The site on this target, a T9SS type A sorting domain-containing protein from Aquiflexum lacus, posed a mixed chemical problem. Its strands set hydrophobic side chains among charged ones and offered backbone groups for hydrogen bonding, so an antibody Fv had to cover the greasy patches while satisfying their polar neighbors. All structures and binding effects described here were inferred by computation, not observed in experiments.

Target sequence: REITMYRELPPGEILIYPNPGREESNILVQLSGPGKVEIRIFDATGRLVYEEKEKQEGSFVRNLDLRGLSAGMYQVIVNSGNEVMTGRLVKEE

Starting Fv: VH: EVQLVESGGGLVQPGGSLRLSCATSGYTFILYRMHWMRQAPGKGLEWVAGIDVFFDYTSYADSVKGRFTISVDKSKNTLYLQMNSLRAEDTAVYYCARARHSVGDGRGKKIDVWGQGTLVTVSS VL: DIQMTQSPSSLSASVGDRVTITCRASQDISKELNWYQQKPGKAPKLLIYYTSNLQSGVPSRFSGSGSGTDYTLTISSLQPEDFATYYCQQAYSYPWTFGAGTKVEIK

Structure prediction before any mutation:
Amino acid sequence: REITMYRELPPGEILIYPNPGREESNILVQLSGPGKVEIRIFDATGRLVYEEKEKQEGSFVRNLDLRGLSAGMYQVIVNSGNEVMTGRLVKEE
Amino acid sequence: EVQLVESGGGLVQPGGSLRLSCATSGYTFILYRMHWMRQAPGKGLEWVAGIDVFFDYTSYADSVKGRFTISVDKSKNTLYLQMNSLRAEDTAVYYCARARHSVGDGRGKKIDVWGQGTLVTVSS
Amino acid sequence: DIQMTQSPSSLSASVGDRVTITCRASQDISKELNWYQQKPGKAPKLLIYYTSNLQSGVPSRFSGSGSGTDYTLTISSLQPEDFATYYCQQAYSYPWTFGAGTKVEIK
Repeated sequence: REITMYRELPPGEILIYPNPGREESNILVQLSGPGKVEIRIFDATGRLVYEEKEKQEGSFVRNLDLRGLSAGMYQVIVNSGNEVMTGRLVKEE
Repeated sequence: EVQLVESGGGLVQPGGSLRLSCATSGYTFILYRMHWMRQAPGKGLEWVAGIDVFFDYTSYADSVKGRFTISVDKSKNTLYLQMNSLRAEDTAVYYCARARHSVGDGRGKKIDVWGQGTLVTVSS
Repeated sequence: DIQMTQSPSSLSASVGDRVTITCRASQDISKELNWYQQKPGKAPKLLIYYTSNLQSGVPSRFSGSGSGTDYTLTISSLQPEDFATYYCQQAYSYPWTFGAGTKVEIK
């Protein structure tokens, strides 16, 4: 179950679910502590399709509305200053 | 169908307390960031508080920090706002609201669903 | 905090008119500007997000533009159902802040 998987997600790790996603997906990020967080998502050509810079009290989830994306692969990068986490999001038709 | 239904508003004395509820349905509650917004009678909109439901991390407007607590009951898919030390300027319709994070050409943060609102009146 | 200055505070218009509402942020908000419509006694409804993107179900007569600190909502041909109050909102940083609103009334 998703909640059980989250409880076992180590600090410095990222989960993207569902993946592949169709109209939506979620980014779940387990941080080791509070800090400034930068989330970037790039398409296969390196074009930025999402950016967020936010001070976070700790671990977070982002519900992504994927309806603005073409089908394909996207690189998710989360930088918290102490750690950099990466993941691959696949958008299906 | 996504639904957000606020309740718990009413008349309260200055210095009093009130707890608002927002019953949610039609979506996976724990995978969203949720917010409370408010609107004083005849006035504009104000952000009050937000919560990352899955992880229970919260944020507050300076005007309510230390007096209001946003929280959730994940088993009931319900968002709460505990309001303490209420003041006349807290009088407003309170809305719960769901945030999404759009990507691509229309990237960014948006509030895509609002509840109907519940009125809080702080008056002696 | 980012202050949002919205103008005009109110306007009177006729069905079919082109209506323009402006919103200025106290700092660059990188196009993270949303527009909401609110009718009396109802909750706000999202119209436009990230400056120019229409929310699903919003008629194409609504459009948005802008960058940096200056943003505009345009209704190309005002309809009877468009008489409402409109709010801009920056989503760049917390606290999220709104303009004071523009009431669009029947002339």

Numbering runs sequentially along each chain, not by an antibody scheme. Binder residues are labeled heavy or light, and all others belong to the target. At the start, heavy CDR-H2 lay against the target around F60 and V61, while CDR-H3 ran along N63 to D65 and reached Y50. Each candidate was built on the running best and compared with it.

Heavy H101R changed a CDR-H3 histidine that hydrogen-bonded to target Y50, rested against Y50 and R62, and paired its backbone with N63 and D65. It came out far behind in the prediction. The complex could not be placed reliably, perhaps because a long cation fitted poorly beside target R62, where the compact ring had sat.

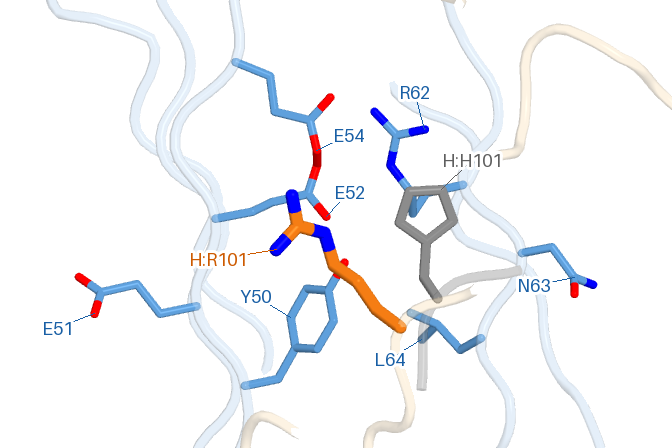
Heavy H101R is shown near target Y50, R62 and N63, with the old side chain gray, the new one orange and target residues blue. Here and below, any dashes link polar atoms that lie close in one sampled model; the discussion ignores those that don't recur across predictions.

Heavy S102H enlarged the next residue, which only grazed target Y50 and D65. Predicted affinity decreased. The histidine added just a glancing touch on G68, and although heavy V103 reached target V49, heavy Y57 lost E57. These shifts offered no clear explanation.

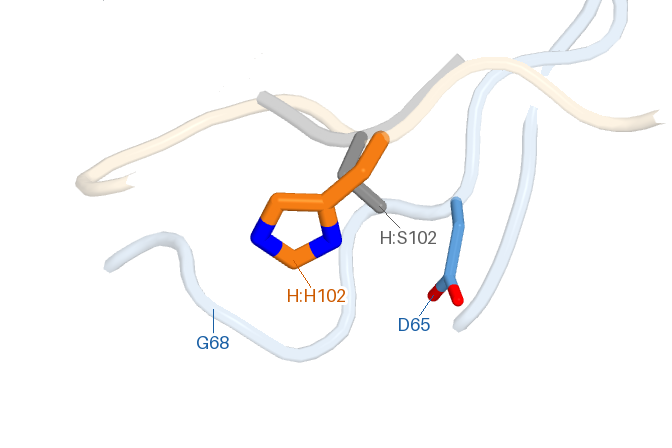
Heavy S102H is shown with target D65 and G68.

Heavy F54D put an acid in place of a CDR-H2 ring lying on target L28 and V61. The mutation was predicted to be deleterious. The aspartate formed a salt bridge with target R7 but gave up both hydrophobic contacts, and heavy D52 and H101 lost hydrogen bonds to the target backbone. An exposed ion pair probably could not repay those losses.

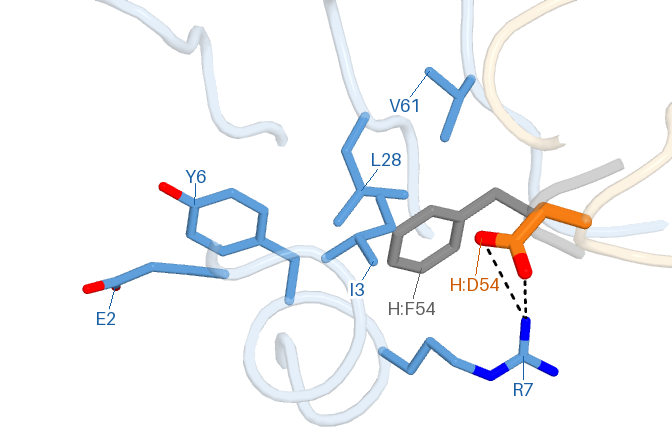
Heavy F54D is shown with target R7, L28 and V61.

Heavy Y32S shortened a CDR-H1 tyrosine that hydrogen-bonded to target E24 and N63 and leaned on the latter. This candidate came out ahead in the prediction and became the running best. Serine made no lasting contact, but heavy L31 gained target Y17, and heavy F54 gained I3 and T4. Removing the ring may have let the neighboring loops settle more closely.

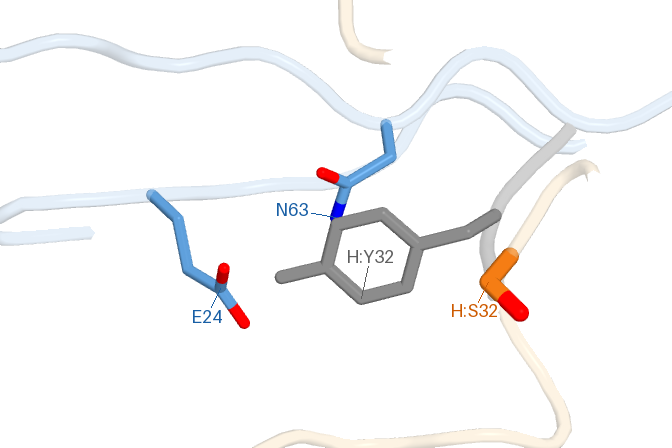
Heavy Y32S is shown with target E24 and N63.

Heavy F54Y added a hydroxyl to a ring that by then touched target I3, T4, Y6, R7, L28 and V61. Predicted affinity fell. Tyrosine kept Y6, L28 and V61 and hydrogen-bonded to the backbone of Y6 and R7, but it lost I3 and T4, while heavy F55 lost Y6, R7 and Q30. Accommodating the hydroxyl seemed to disturb both rings.

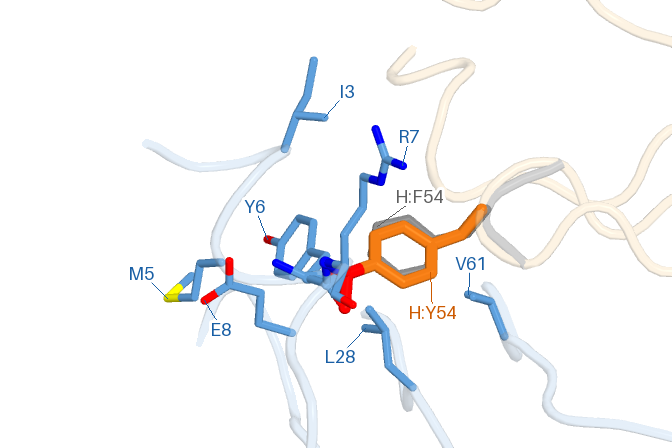
Heavy F54Y is shown with target I3, Y6, R7, L28 and V61.

Heavy V103N introduced an amide where valine nestled among target Y50, L64, L66 and L69, its backbone paired with D65. The prediction was strongly deleterious, and no trustworthy binding arrangement emerged. Burying a polar group in this hydrophobic patch likely cost hydration without supplying replacement partners.

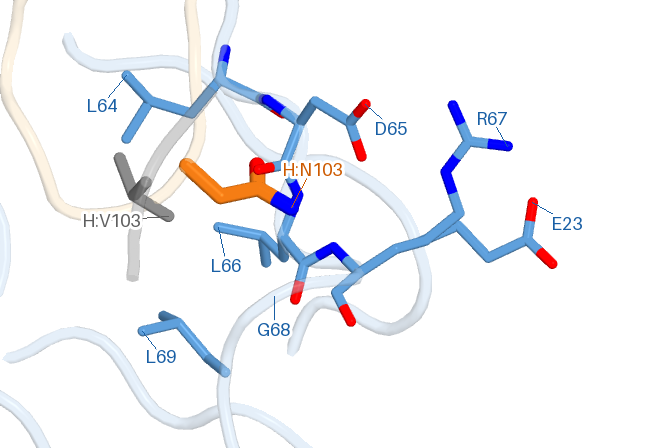
Heavy V103N is overlaid on the earlier design's pose, near target L64, D65, L66 and L69.

Heavy F55Y hydroxylated the adjacent CDR-H2 ring, which contacted target Y6, R7, Q30 and S59 through V61. It was predicted to be neutral, and the running best stayed unchanged. Tyrosine retained R7 and the S59 to V61 stretch but lost Y6 and Q30, so the hydroxyl appeared tolerated without finding a partner.

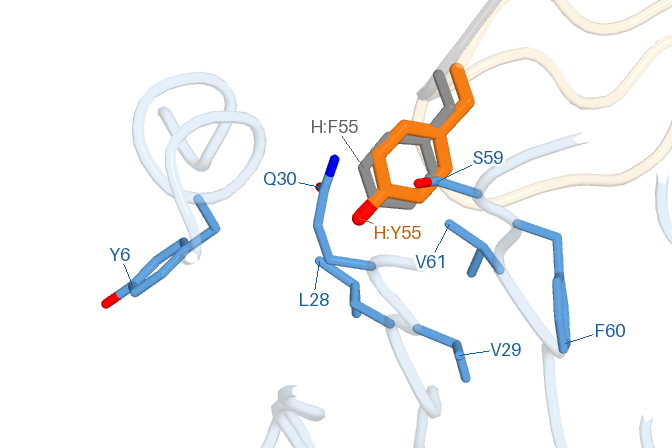
Heavy F55Y is shown with target Y6, Q30, S59, F60 and V61.

Heavy F54I substituted a branched aliphatic group for the ring spanning target L28, V61 and the N-terminal helix. Predicted affinity decreased sharply. Isoleucine reached only Y6 and V61, and heavy F55 lost R7, Q30 and V61. Hydrophobicity alone was apparently insufficient without the ring's reach and flat shape.

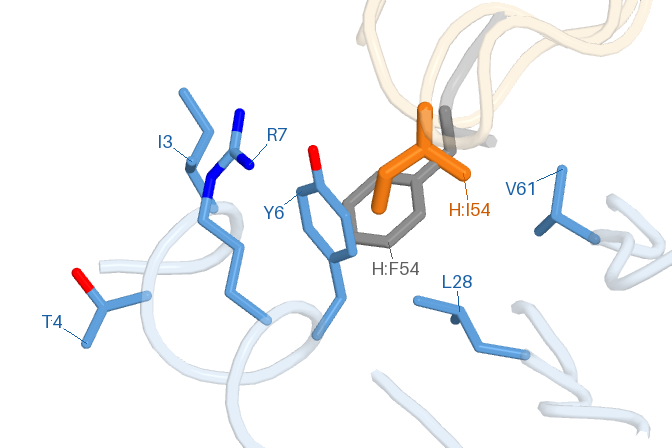
Heavy F54I is shown with target Y6, R7, L28 and V61.

Heavy R100I removed a CDR-H3 arginine that formed a salt bridge with target E24, hydrogen-bonded to N63 and touched D65, but also lay near the like charge of R67. The mutation was predicted to be beneficial and was carried forward. Isoleucine fitted against E24, N63, L64 and D65, while heavy R98 took up the salt bridge to E24. The gain plausibly came from closer packing and less repulsion, with the acid still compensated.

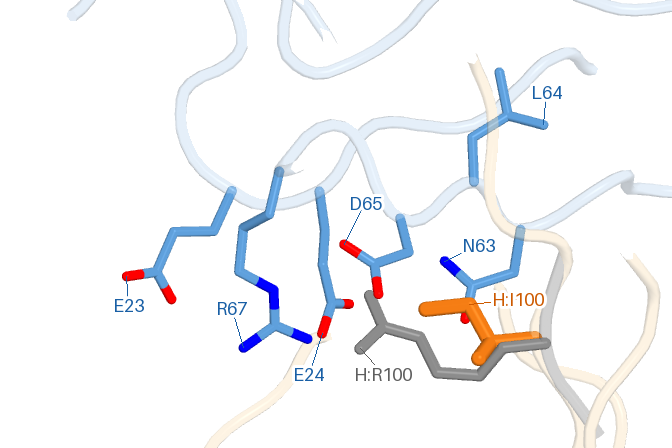
Heavy R100I is shown with target E24, N63, L64, D65 and R67.

Heavy F55Y was tried again, now alongside heavy I100, with the phenylalanine still touching target Y6, R7, Q30 and S59 through V61. Predicted affinity increased, making this the running best. The tyrosine again lost Y6, but this time it stayed against Q30 and hydrogen-bonded to it. That bond may have made the difference, though the contacts did not reveal why it formed only in this background.

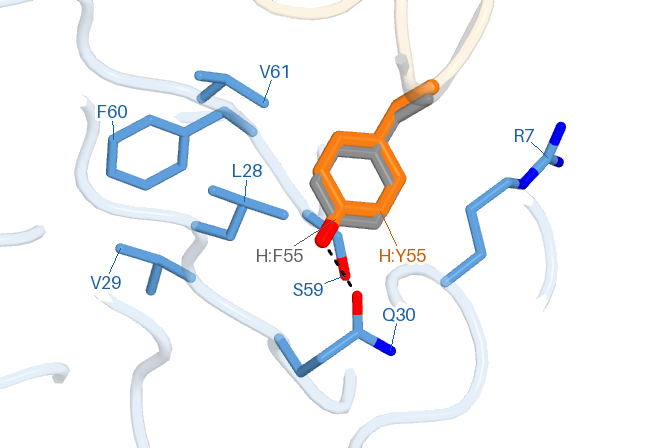
Heavy F55Y is shown with target R7, Q30, S59, F60 and V61.

Light E32Y replaced a CDR-L1 glutamate that had no persistent contact with the target. In the prediction it finished far behind. The tyrosine merely brushed target E51, and heavy Y57 picked up E57, leaving so large a loss unexplained.

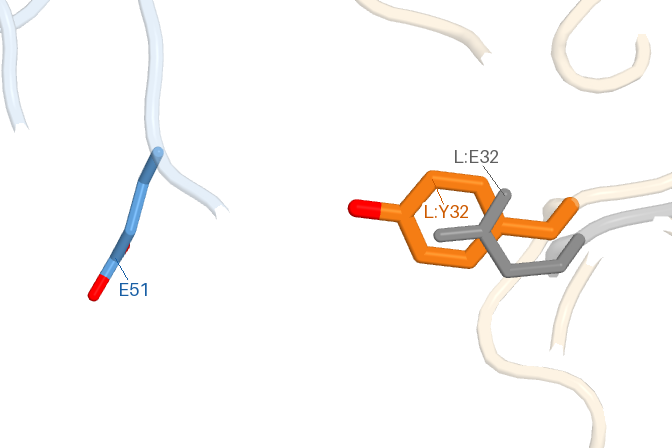
Light E32Y is shown with target E51.

Heavy R107Y exchanged a CDR-H3 arginine resting on target Y50 for an aromatic residue. Predicted affinity was essentially unchanged, and the mutation was not kept. Tyrosine spread over V49, Y50 and E51, and heavy V103 gained V49, but heavy S102 lost its hydrogen bond to D65. The gains and the loss may have canceled.

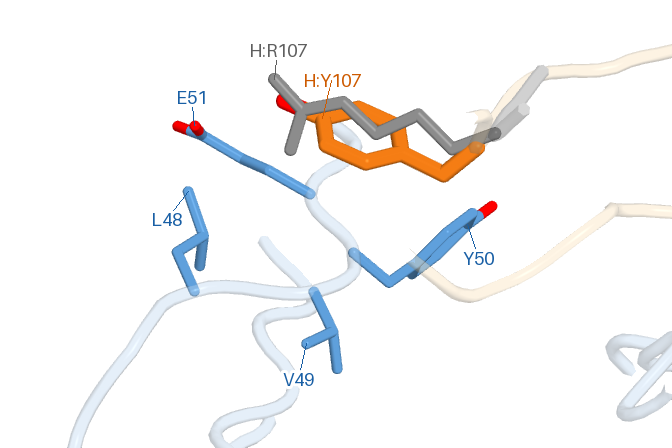
Heavy R107Y is shown with target V49, Y50 and E51.

Heavy F54M placed a flexible chain where the ring met target I3, R7, L28 and V61. It was predicted to be strongly deleterious. Methionine touched Y6, L28 and V61 and made a backbone hydrogen bond to R7, but lost I3. Farther away, heavy L31 lost Y17, and heavy R98 and I100 both lost E24. The rigid phenyl ring may have helped seat the wider interface.

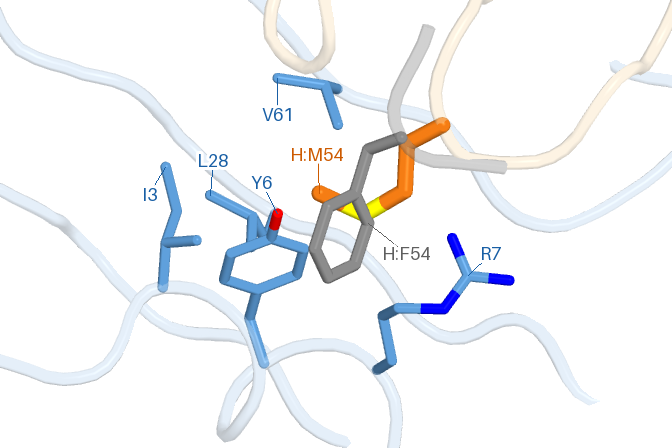
Heavy F54M is shown with target I3, Y6, R7, L28 and V61.

Heavy L31N made a polar residue of the CDR-H1 leucine covering target Y17, N26, L28 and V61. The candidate came out behind in the prediction. Asparagine stayed against Y17 and N26 and hydrogen-bonded to Y17, but left L28 and V61, while heavy R98 and I100 again lost E24. The new bond was probably a poor trade for hydrophobic coverage.

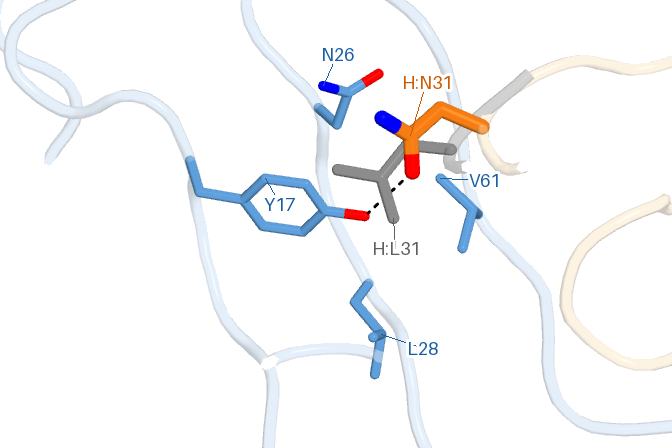
Heavy L31N is shown with target Y17, N26, L28 and V61.

Heavy D52Q lengthened and neutralized a CDR-H2 residue hydrogen-bonded to the backbone of target V61. The prediction was neutral, so aspartate remained. Glutamine leaned on V61 without that bond, and heavy Y57 gained a hydrogen bond to the S59 backbone, while heavy D56 lost its salt bridge with R7. The loop seemed to trade one set of contacts for a comparable one.

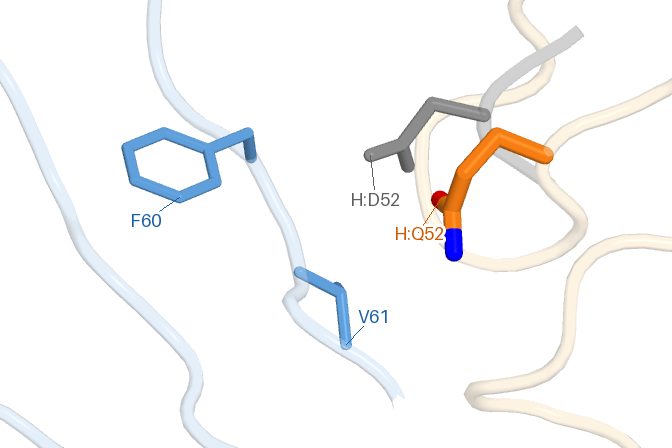
Heavy D52Q is shown with target F60 and V61.

Heavy G104K added a long cationic side chain to a CDR-H3 glycine whose backbone paired with target V49. Predicted affinity dropped. Lysine lost that pairing and only skimmed D65, R67 and G68, while heavy H101 lost its packing against Y50 and heavy S102 its bond to D65. Glycine probably allowed a close approach that lysine could not.

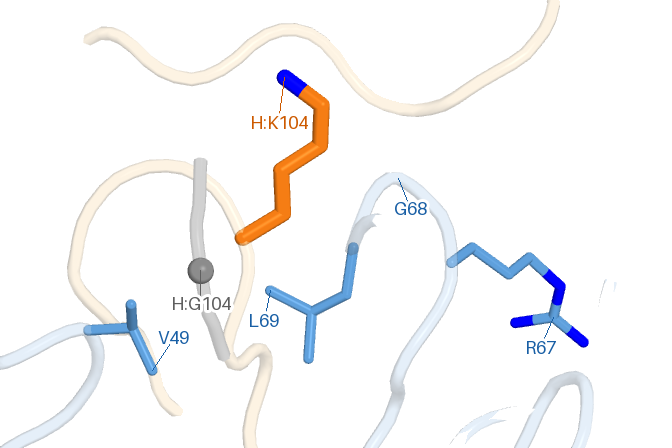
Heavy G104K is shown with target V49, R67 and G68.

Heavy D105Y put a bulky ring on a CDR-H3 residue whose backbone hydrogen-bonded to that of target G68. This candidate fell far behind in the prediction. With no dependable model of the complex, the cause stayed uncertain, although crowding or an altered loop shape was plausible.

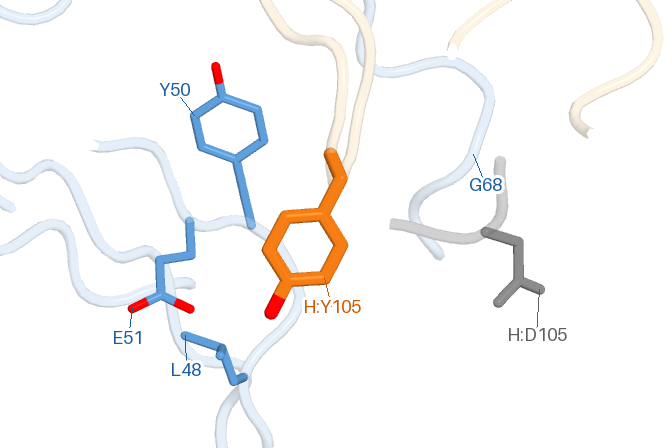
Heavy D105Y is overlaid on the earlier design's pose, near target L48, Y50, E51 and G68.

The overall best design carried heavy Y32S+R100I+F55Y. It came out far ahead of the start in the prediction, with a confidently modeled interface.

Final Fv: VH: EVQLVESGGGLVQPGGSLRLSCATSGYTFILSRMHWMRQAPGKGLEWVAGIDVFYDYTSYADSVKGRFTISVDKSKNTLYLQMNSLRAEDTAVYYCARAIHSVGDGRGKKIDVWGQGTLVTVSS VL: DIQMTQSPSSLSASVGDRVTITCRASQDISKELNWYQQKPGKAPKLLIYYTSNLQSGVPSRFSGSGSGTDYTLTISSLQPEDFATYYCQQAYSYPWTFGAGTKVEIK

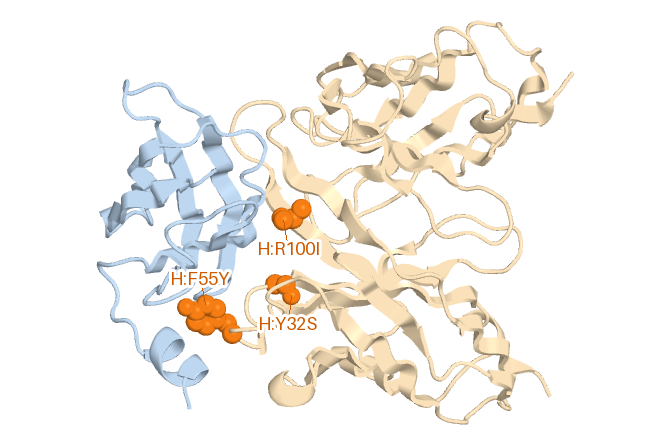
The final complex is shown with the target pale blue, the binder pale orange and side chains that differ from the start as orange spheres.

The predictions favored a heavy-chain interface built on two patches. Around target L28 and V61, they favored leucine at heavy 31 and phenylalanine at heavy 54, where acidic, phenolic, branched and flexible replacements all fell behind. Heavy 55 accepted either ring tried, with tyrosine ahead when it hydrogen-bonded to target Q30. Along target Y50 and N63 to L69, they favored CDR-H3 backbone pairing, with histidine at heavy 101, a small hydrophobic valine at 103, glycine at 104 and aspartate at 105.

They also favored small serines at heavy 32 and 102, and isoleucine at heavy 100, with heavy R98 pairing with target E24. Heavy 52 and 107 each tolerated the alternative tried. The changes to avoid were added bulk at heavy 101, 102, 104 and 105, tyrosine at light 32, and polar groups at heavy 31, 54 and 103, where even a new hydrogen bond or salt bridge, when one formed, did not raise predicted affinity.